# Design review: a minibinder against Herbaspirillum gamma-glutamylcyclotransferase

The target was gamma-glutamylcyclotransferase from Herbaspirillum.

Target sequence: MDNSSNRLVPIFFYGLHMDAESLQQKGVAIRQPRLATILHHRVVVREKAMLLREKDALAYGMLYHLTHAEIDILYKHQSGYRAEAFPVNDGEHEICAISMVHIEPPLDSPIDYDYVSRLRAVLERLGFPVDHLPAQLA

Starting binder sequence: MKRGNFEVKILKEDDLAVFQFTDEDGDIYAVRARDGEFDLDRIIQFSPEEISEEDLEEIVEILEELGEEGLF

All complex structures were predicted, and every effect on binding was computed from those models rather than measured.

## The binder's strands and the target's nonpolar surface

The first step, A30->V/S47->L/E49->N, sent computed binding far down. In the starting binder, S47 on strand 6 made backbone hydrogen bonds with target R7 and H68, while A30 on strand 4 and the loop residue E49 only grazed the target. The variant could not be placed reliably on the target, so there were no new contacts to interpret, and no single substitution could be blamed.

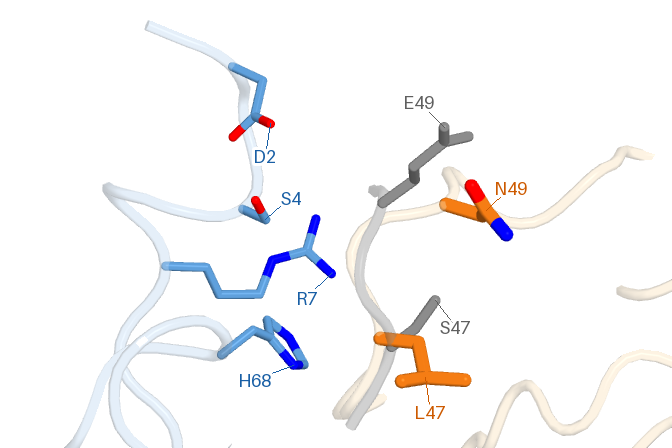
S47->L/E49->N beside target D2, S4, R7 and H68, with old side chains in gray, new ones in orange and target residues in blue. Dashes in these pictures mark polar contacts in a single prediction; a bond that most other predictions lack is treated as absent in the text.

F46->R, on strand 6, lowered computed binding. The phenylalanine had rested in a mostly nonpolar patch formed by target H68, I71, A83 and I98. Arginine kept much of that packing and formed a salt bridge with target D72, but lost A83. The new charge pair apparently did not repay the cost of putting a charged group in these surroundings.

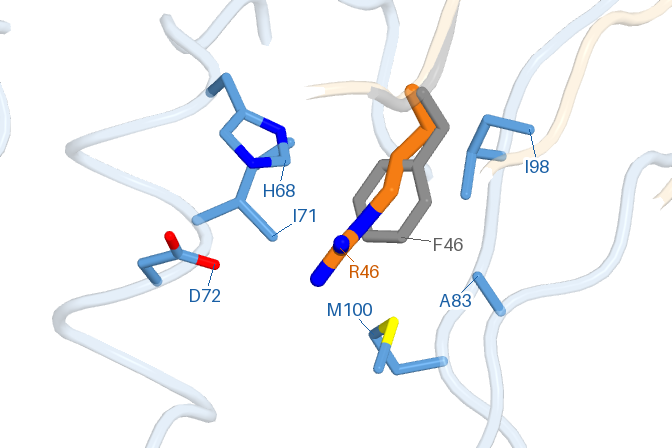
F46->R among target H68, I71, D72, A83, I98 and M100.

With I28->M on strand 4, computed binding stayed about level. Isoleucine had packed against target A83, and the longer methionine also reached E84 and I98, while binder F46 picked up target M100. The wider contact brought no clear benefit, so the starting sequence remained the best design so far.

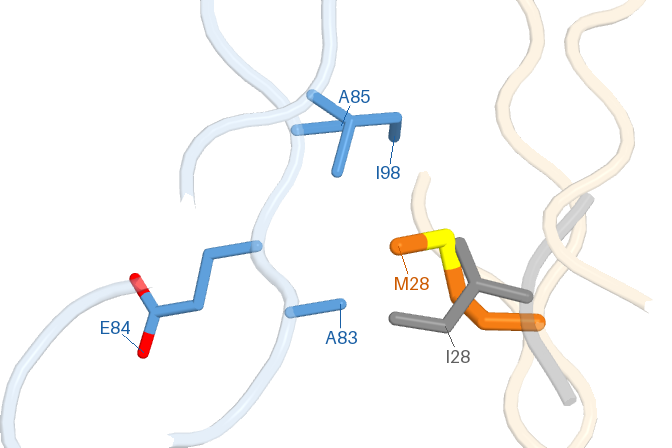
I28->M next to target A83, E84, A85 and I98.

## The target's E84 to P87 strand

L11->K, on strand 2, raised computed binding. Leucine had lain against target F86 and P87. Lysine preserved that packing, extended it to target E84, and added a salt bridge with E84 and a hydrogen bond to the A85 backbone. It probably suited this site because its hydrocarbon stem could stand in for leucine while its charged tip reached polar partners. The substitution was carried forward.

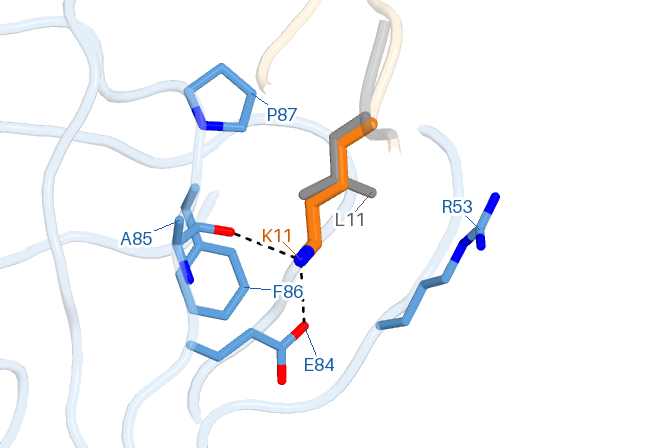
L11->K with target R53, E84, A85, F86 and P87.

## Strand 6 and the loop after it

Computed binding hardly moved with P48->S. This loop proline had packed against target H68, whereas serine made a backbone hydrogen bond with target S4 instead. One modest interaction may simply have replaced another, and proline was retained.

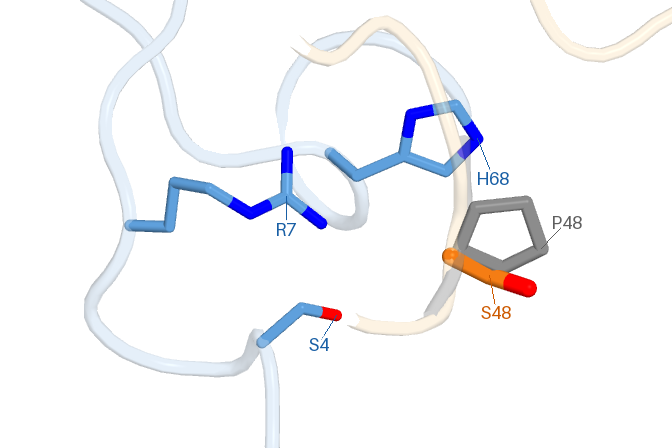
P48->S near target S4, R7 and H68.

E50->H, in the same loop, also left computed binding about where it was. Glutamate had formed a salt bridge with target R7 but sat close to the negatively charged target D2. Histidine only brushed D2, S4 and R7. Removing an attraction and a repulsion together plausibly had little net effect.

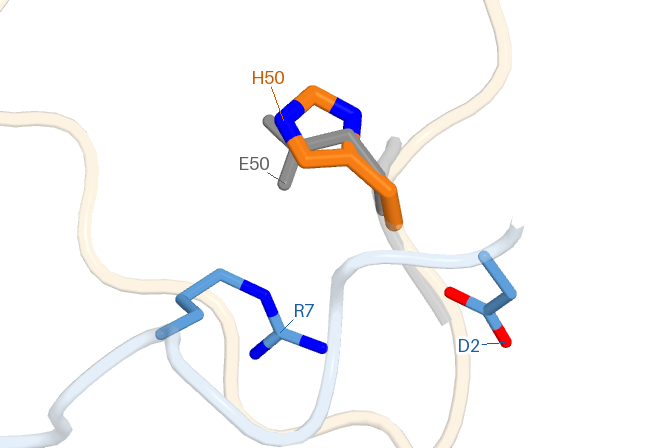
E50->H beside target D2 and R7.

Computed binding went down with F46->W. In the best design so far, phenylalanine touched target H68, I71, A83, I98 and M100. Tryptophan gave up H68 and reached target V9 and I11, and binder E49 lost a backbone hydrogen bond with target R7. The larger ring may have fitted only by disturbing the neighboring loop.

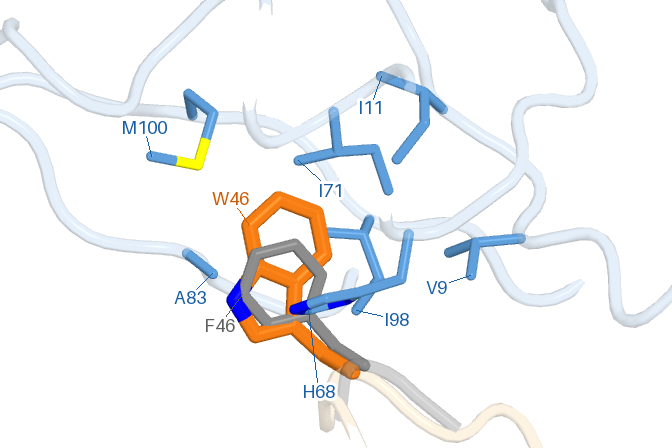
F46->W among target V9, I11, H68, I71, A83, I98 and M100.

## The face of the binder's sheet

Q20->W, on strand 3, drove computed binding sharply down. Glutamine had both packed against target A85 and hydrogen-bonded to its backbone. Tryptophan lay against target E84 and A85 without that bond. Binder K9 also lost its salt bridge with target E84, and binder F46 lost target I98, suggesting that the added bulk unsettled contacts well beyond its own site.

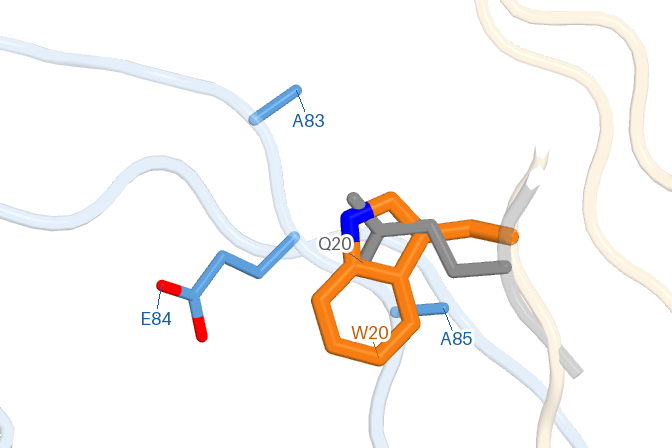
Q20->W next to target A83, E84 and A85.

R34->K, on strand 4, made no appreciable difference to computed binding. Arginine had only skimmed target E94, and lysine found no lasting partner, as might be expected at the rim of an interface. The backbone hydrogen bond between binder S47 and target H68 disappeared without an evident penalty.

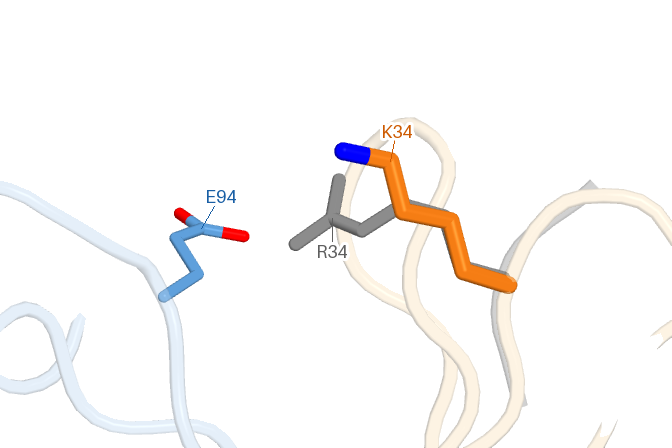
R34->K near target E94.

Computed binding fell steeply after I44->Y on strand 6. Isoleucine had nestled against target P10, C96 and I98, while tyrosine touched I95 and C96. New contacts appeared between the binder's K12 to D14 segment and target R53 and H40. However, binder K11 lost target P87, binder V18 lost target A85, and binder Q45 lost its backbone hydrogen bond with target R7. The pattern suggested that the ring was too large for the site and shifted the binder across the target.

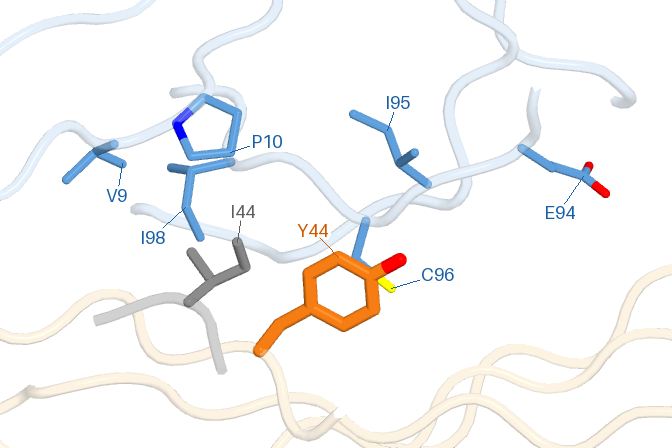
I44->Y with target V9, P10, E94, I95, C96 and I98.

## The target's N-terminal segment and the patch around I98

With the loop substitution E50->P, computed binding went up. Proline gave up the salt bridge with target R7, removed the like-charge pairing with D2, and packed against N3 and R7. Binder I43 gained target M1, binder I44 gained target A97, and binder Q45 hydrogen-bonded to target N3. In exchange, Q45 lost its backbone bond with target R7 and binder F46 lost target H68.

Histidine had also removed the negative charge, without benefit, so relief of repulsion was unlikely to be the whole explanation. Proline's packing or its stiffening of the loop probably contributed. P50 joined K11 in the best design so far.

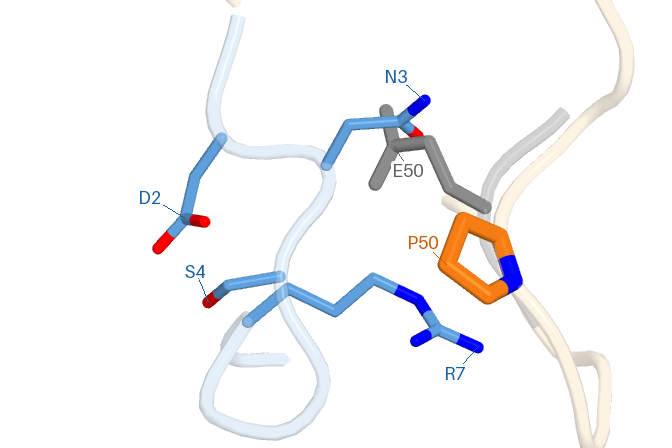
E50->P beside target D2, N3, S4 and R7.

F46->S brought a large drop in computed binding. Where phenylalanine had packed against target I71, A83, I98 and M100, the small polar serine made only glancing contacts and presumably left the patch unfilled. Other contacts shifted too: binder V18 lost target F86, binder R32 lost its hydrogen bond to the target E94 backbone, and binder D14 came near the like charge of E94.

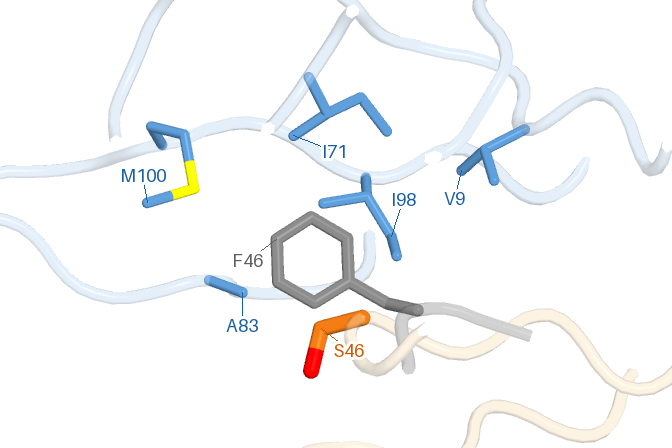
F46->S among target V9, I71, A83, I98 and M100.

Computed binding held steady with I28->V. Valine, one carbon smaller, packed against target A83 just as isoleucine had. Together with the methionine result, this suggested some freedom in the size of the nonpolar side chain here. Isoleucine stayed in place.

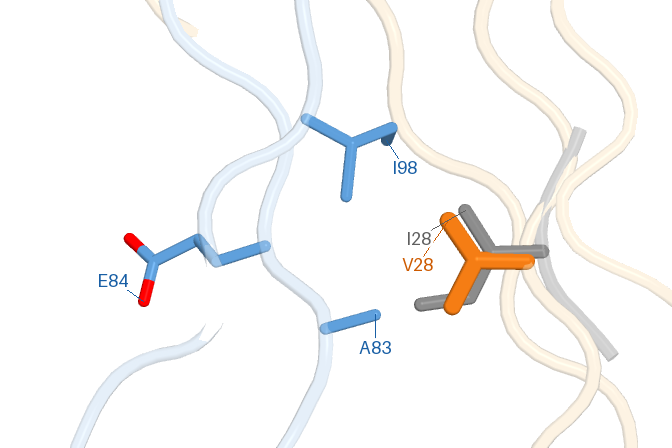
I28->V next to target A83, E84 and I98.

The next step, D41->E/I44->V/Q45->I, moved computed binding up. In the loop before strand 6, aspartate had scarcely reached target M1, while the longer glutamate hydrogen-bonded to its backbone. Valine at binder position 44 kept target P10, C96 and I98 but let go of A97. At position 45, isoleucine traded glutamine's hydrogen bonds with target D2 and N3 for packing against N3, stayed against R7 and restored the backbone bond with it.

Binder F46 also regained target H68, although binder S47 and E49 each lost a hydrogen bond with target R7. Valine and isoleucine both favor strand geometry, which may have helped, but the effects of the three substitutions could not be separated. All were carried forward.

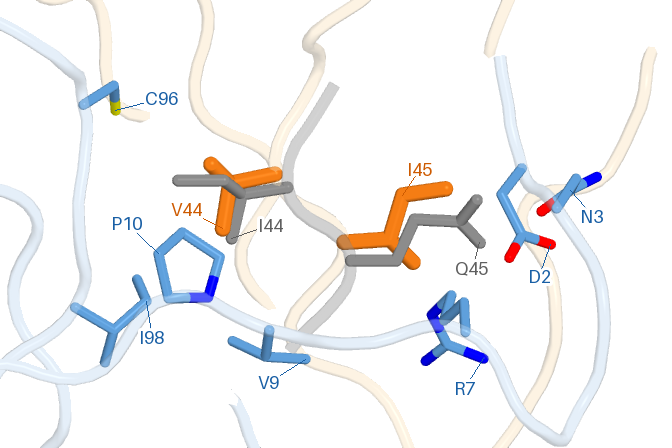
I44->V/Q45->I with target D2, N3, R7, V9, P10, C96 and I98.

## The surface around target A83, A85 and C96

Q20->L took computed binding down. Leucine packed against target E84 and A85 but could not supply glutamine's hydrogen bond to the A85 backbone. Binder E13 also lost its hydrogen bond with target H40, and binder V18 lost target F86. Because leucine is close to glutamine in size, the result pointed to the polar bond itself as valuable, with bulk perhaps explaining tryptophan's larger penalty.

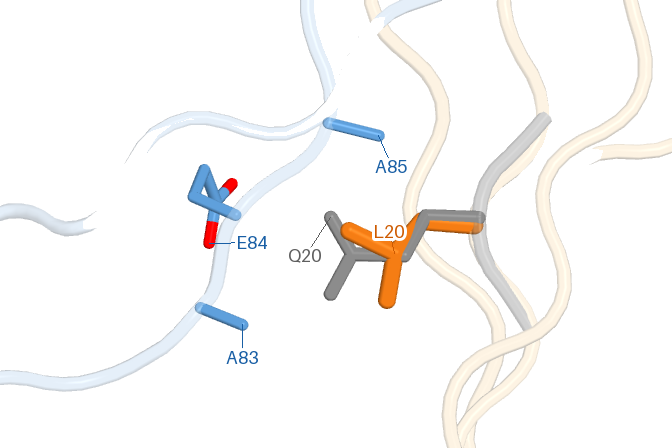
Q20->L beside target A83, E84 and A85.

I28->V, tried on the updated design, again left computed binding essentially unchanged. Either side chain packed against target A83, and binder Q20 gained contact with target E84, as it had in the earlier valine step. The substitution was not kept.

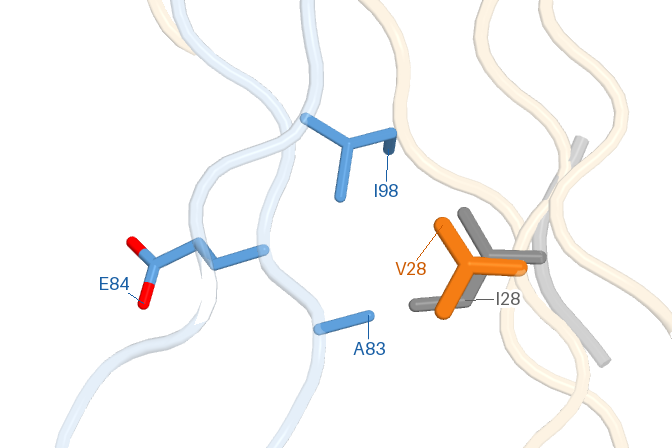
I28->V with target A83, E84 and I98.

Computed binding declined with A30->V/V44->M/P50->K. Valine at position 30 packed against target A85 and C96, which alanine had hardly reached. Methionine added target V9 and A97 to the contacts of position 44, and lysine touched target S4 as well as N3. Meanwhile, binder K11, E13 and V18 lost contacts with target F86, H40 and A85, respectively. Crowding on the sheet or the loss of proline's rigidity could have been responsible, but this step did not distinguish them.

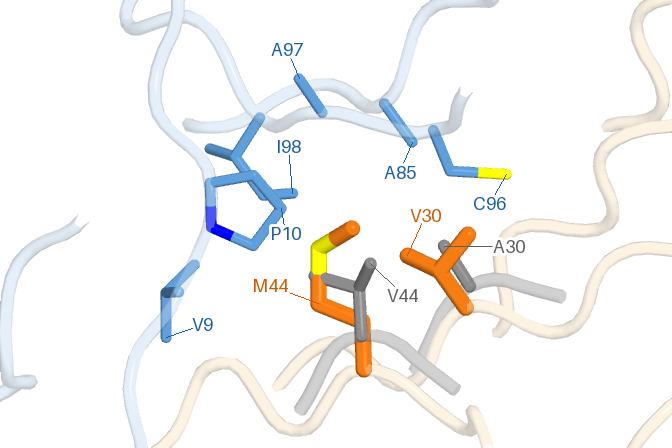
A30->V/V44->M among target V9, P10, A85, C96, A97 and I98.

After F46->M, computed binding was much the same. Methionine held on to target I71, A83 and I98 while losing H68 and M100. An aromatic ring therefore seemed dispensable, provided a nonpolar side chain of similar size covered the core of the patch. Phenylalanine was retained.

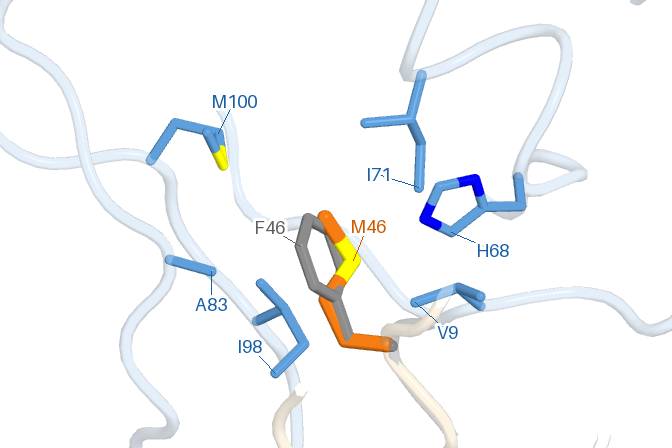
F46->M among target V9, H68, I71, A83, I98 and M100.

Q20->K/A30->Y/S47->H pushed computed binding far down. Lysine lost glutamine's hold on target A85 and only grazed A83 and E84. Tyrosine, much larger than the alanine it replaced, packed against target E84, A85 and I98. Histidine kept position 47's backbone bond with target R7 but not with H68. Binder K9 lost its salt bridge with target E84, and binder K11 its packing there. The damage was consistent with the other changes at position 20, though it could not be assigned to that substitution alone.

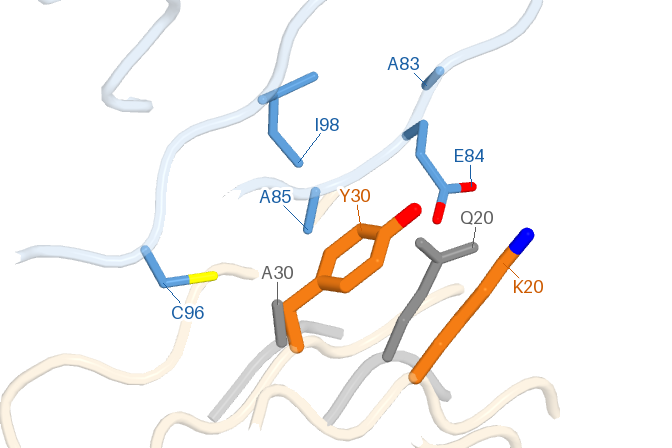
Q20->K/A30->Y with target A83, E84, A85, C96 and I98.

## The whole interface

The best design overall carried L11->K/D41->E/I44->V/Q45->I/E50->P. Its computed binding was far above that of the starting design, and its interface was predicted with confidence.

Final binder sequence: MKRGNFEVKIKKEDDLAVFQFTDEDGDIYAVRARDGEFDLERIVIFSPEPISEEDLEEIVEILEELGEEGLF

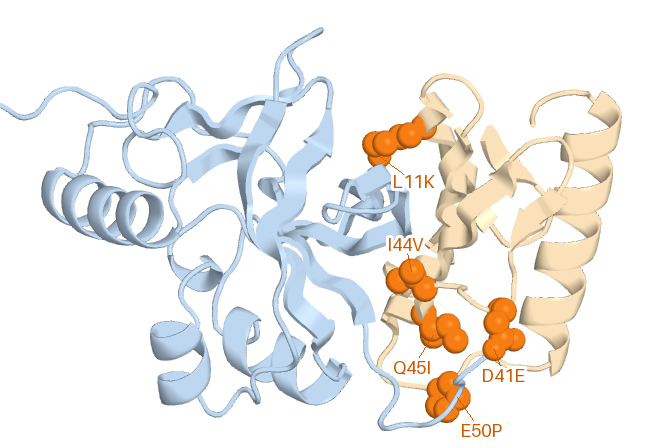
The final complex, with the target in pale blue, the binder in pale orange and side chains that differ from the start as orange spheres.

The predictions favored a binder with closely sized nonpolar side chains on strand 6. Position 46 needed phenylalanine or methionine against target I71, A83 and I98, and position 44 suited valine or isoleucine against target P10, C96 and I98. Along the target's E84 to P87 strand, they favored packing combined with polar bonds: lysine at binder position 11 and glutamine at 20 both reached the A85 backbone, with binder K9 and V18 alongside. Near the target's N-terminus, proline was preferred at binder position 50, while E41 and I45 were supported only as a set with V44. Binder positions 28, 34 and 48 tolerated the changes tried but offered no gain.

The predictions argued against arginine, serine or tryptophan at binder position 46, tyrosine at 44, and giving up the hydrogen bond at 20. Every variant that enlarged binder A30 also lowered computed binding, though always alongside other substitutions. Extra local contact was a poor guide on its own, since larger side chains often touched more of the target while established contacts elsewhere were lost.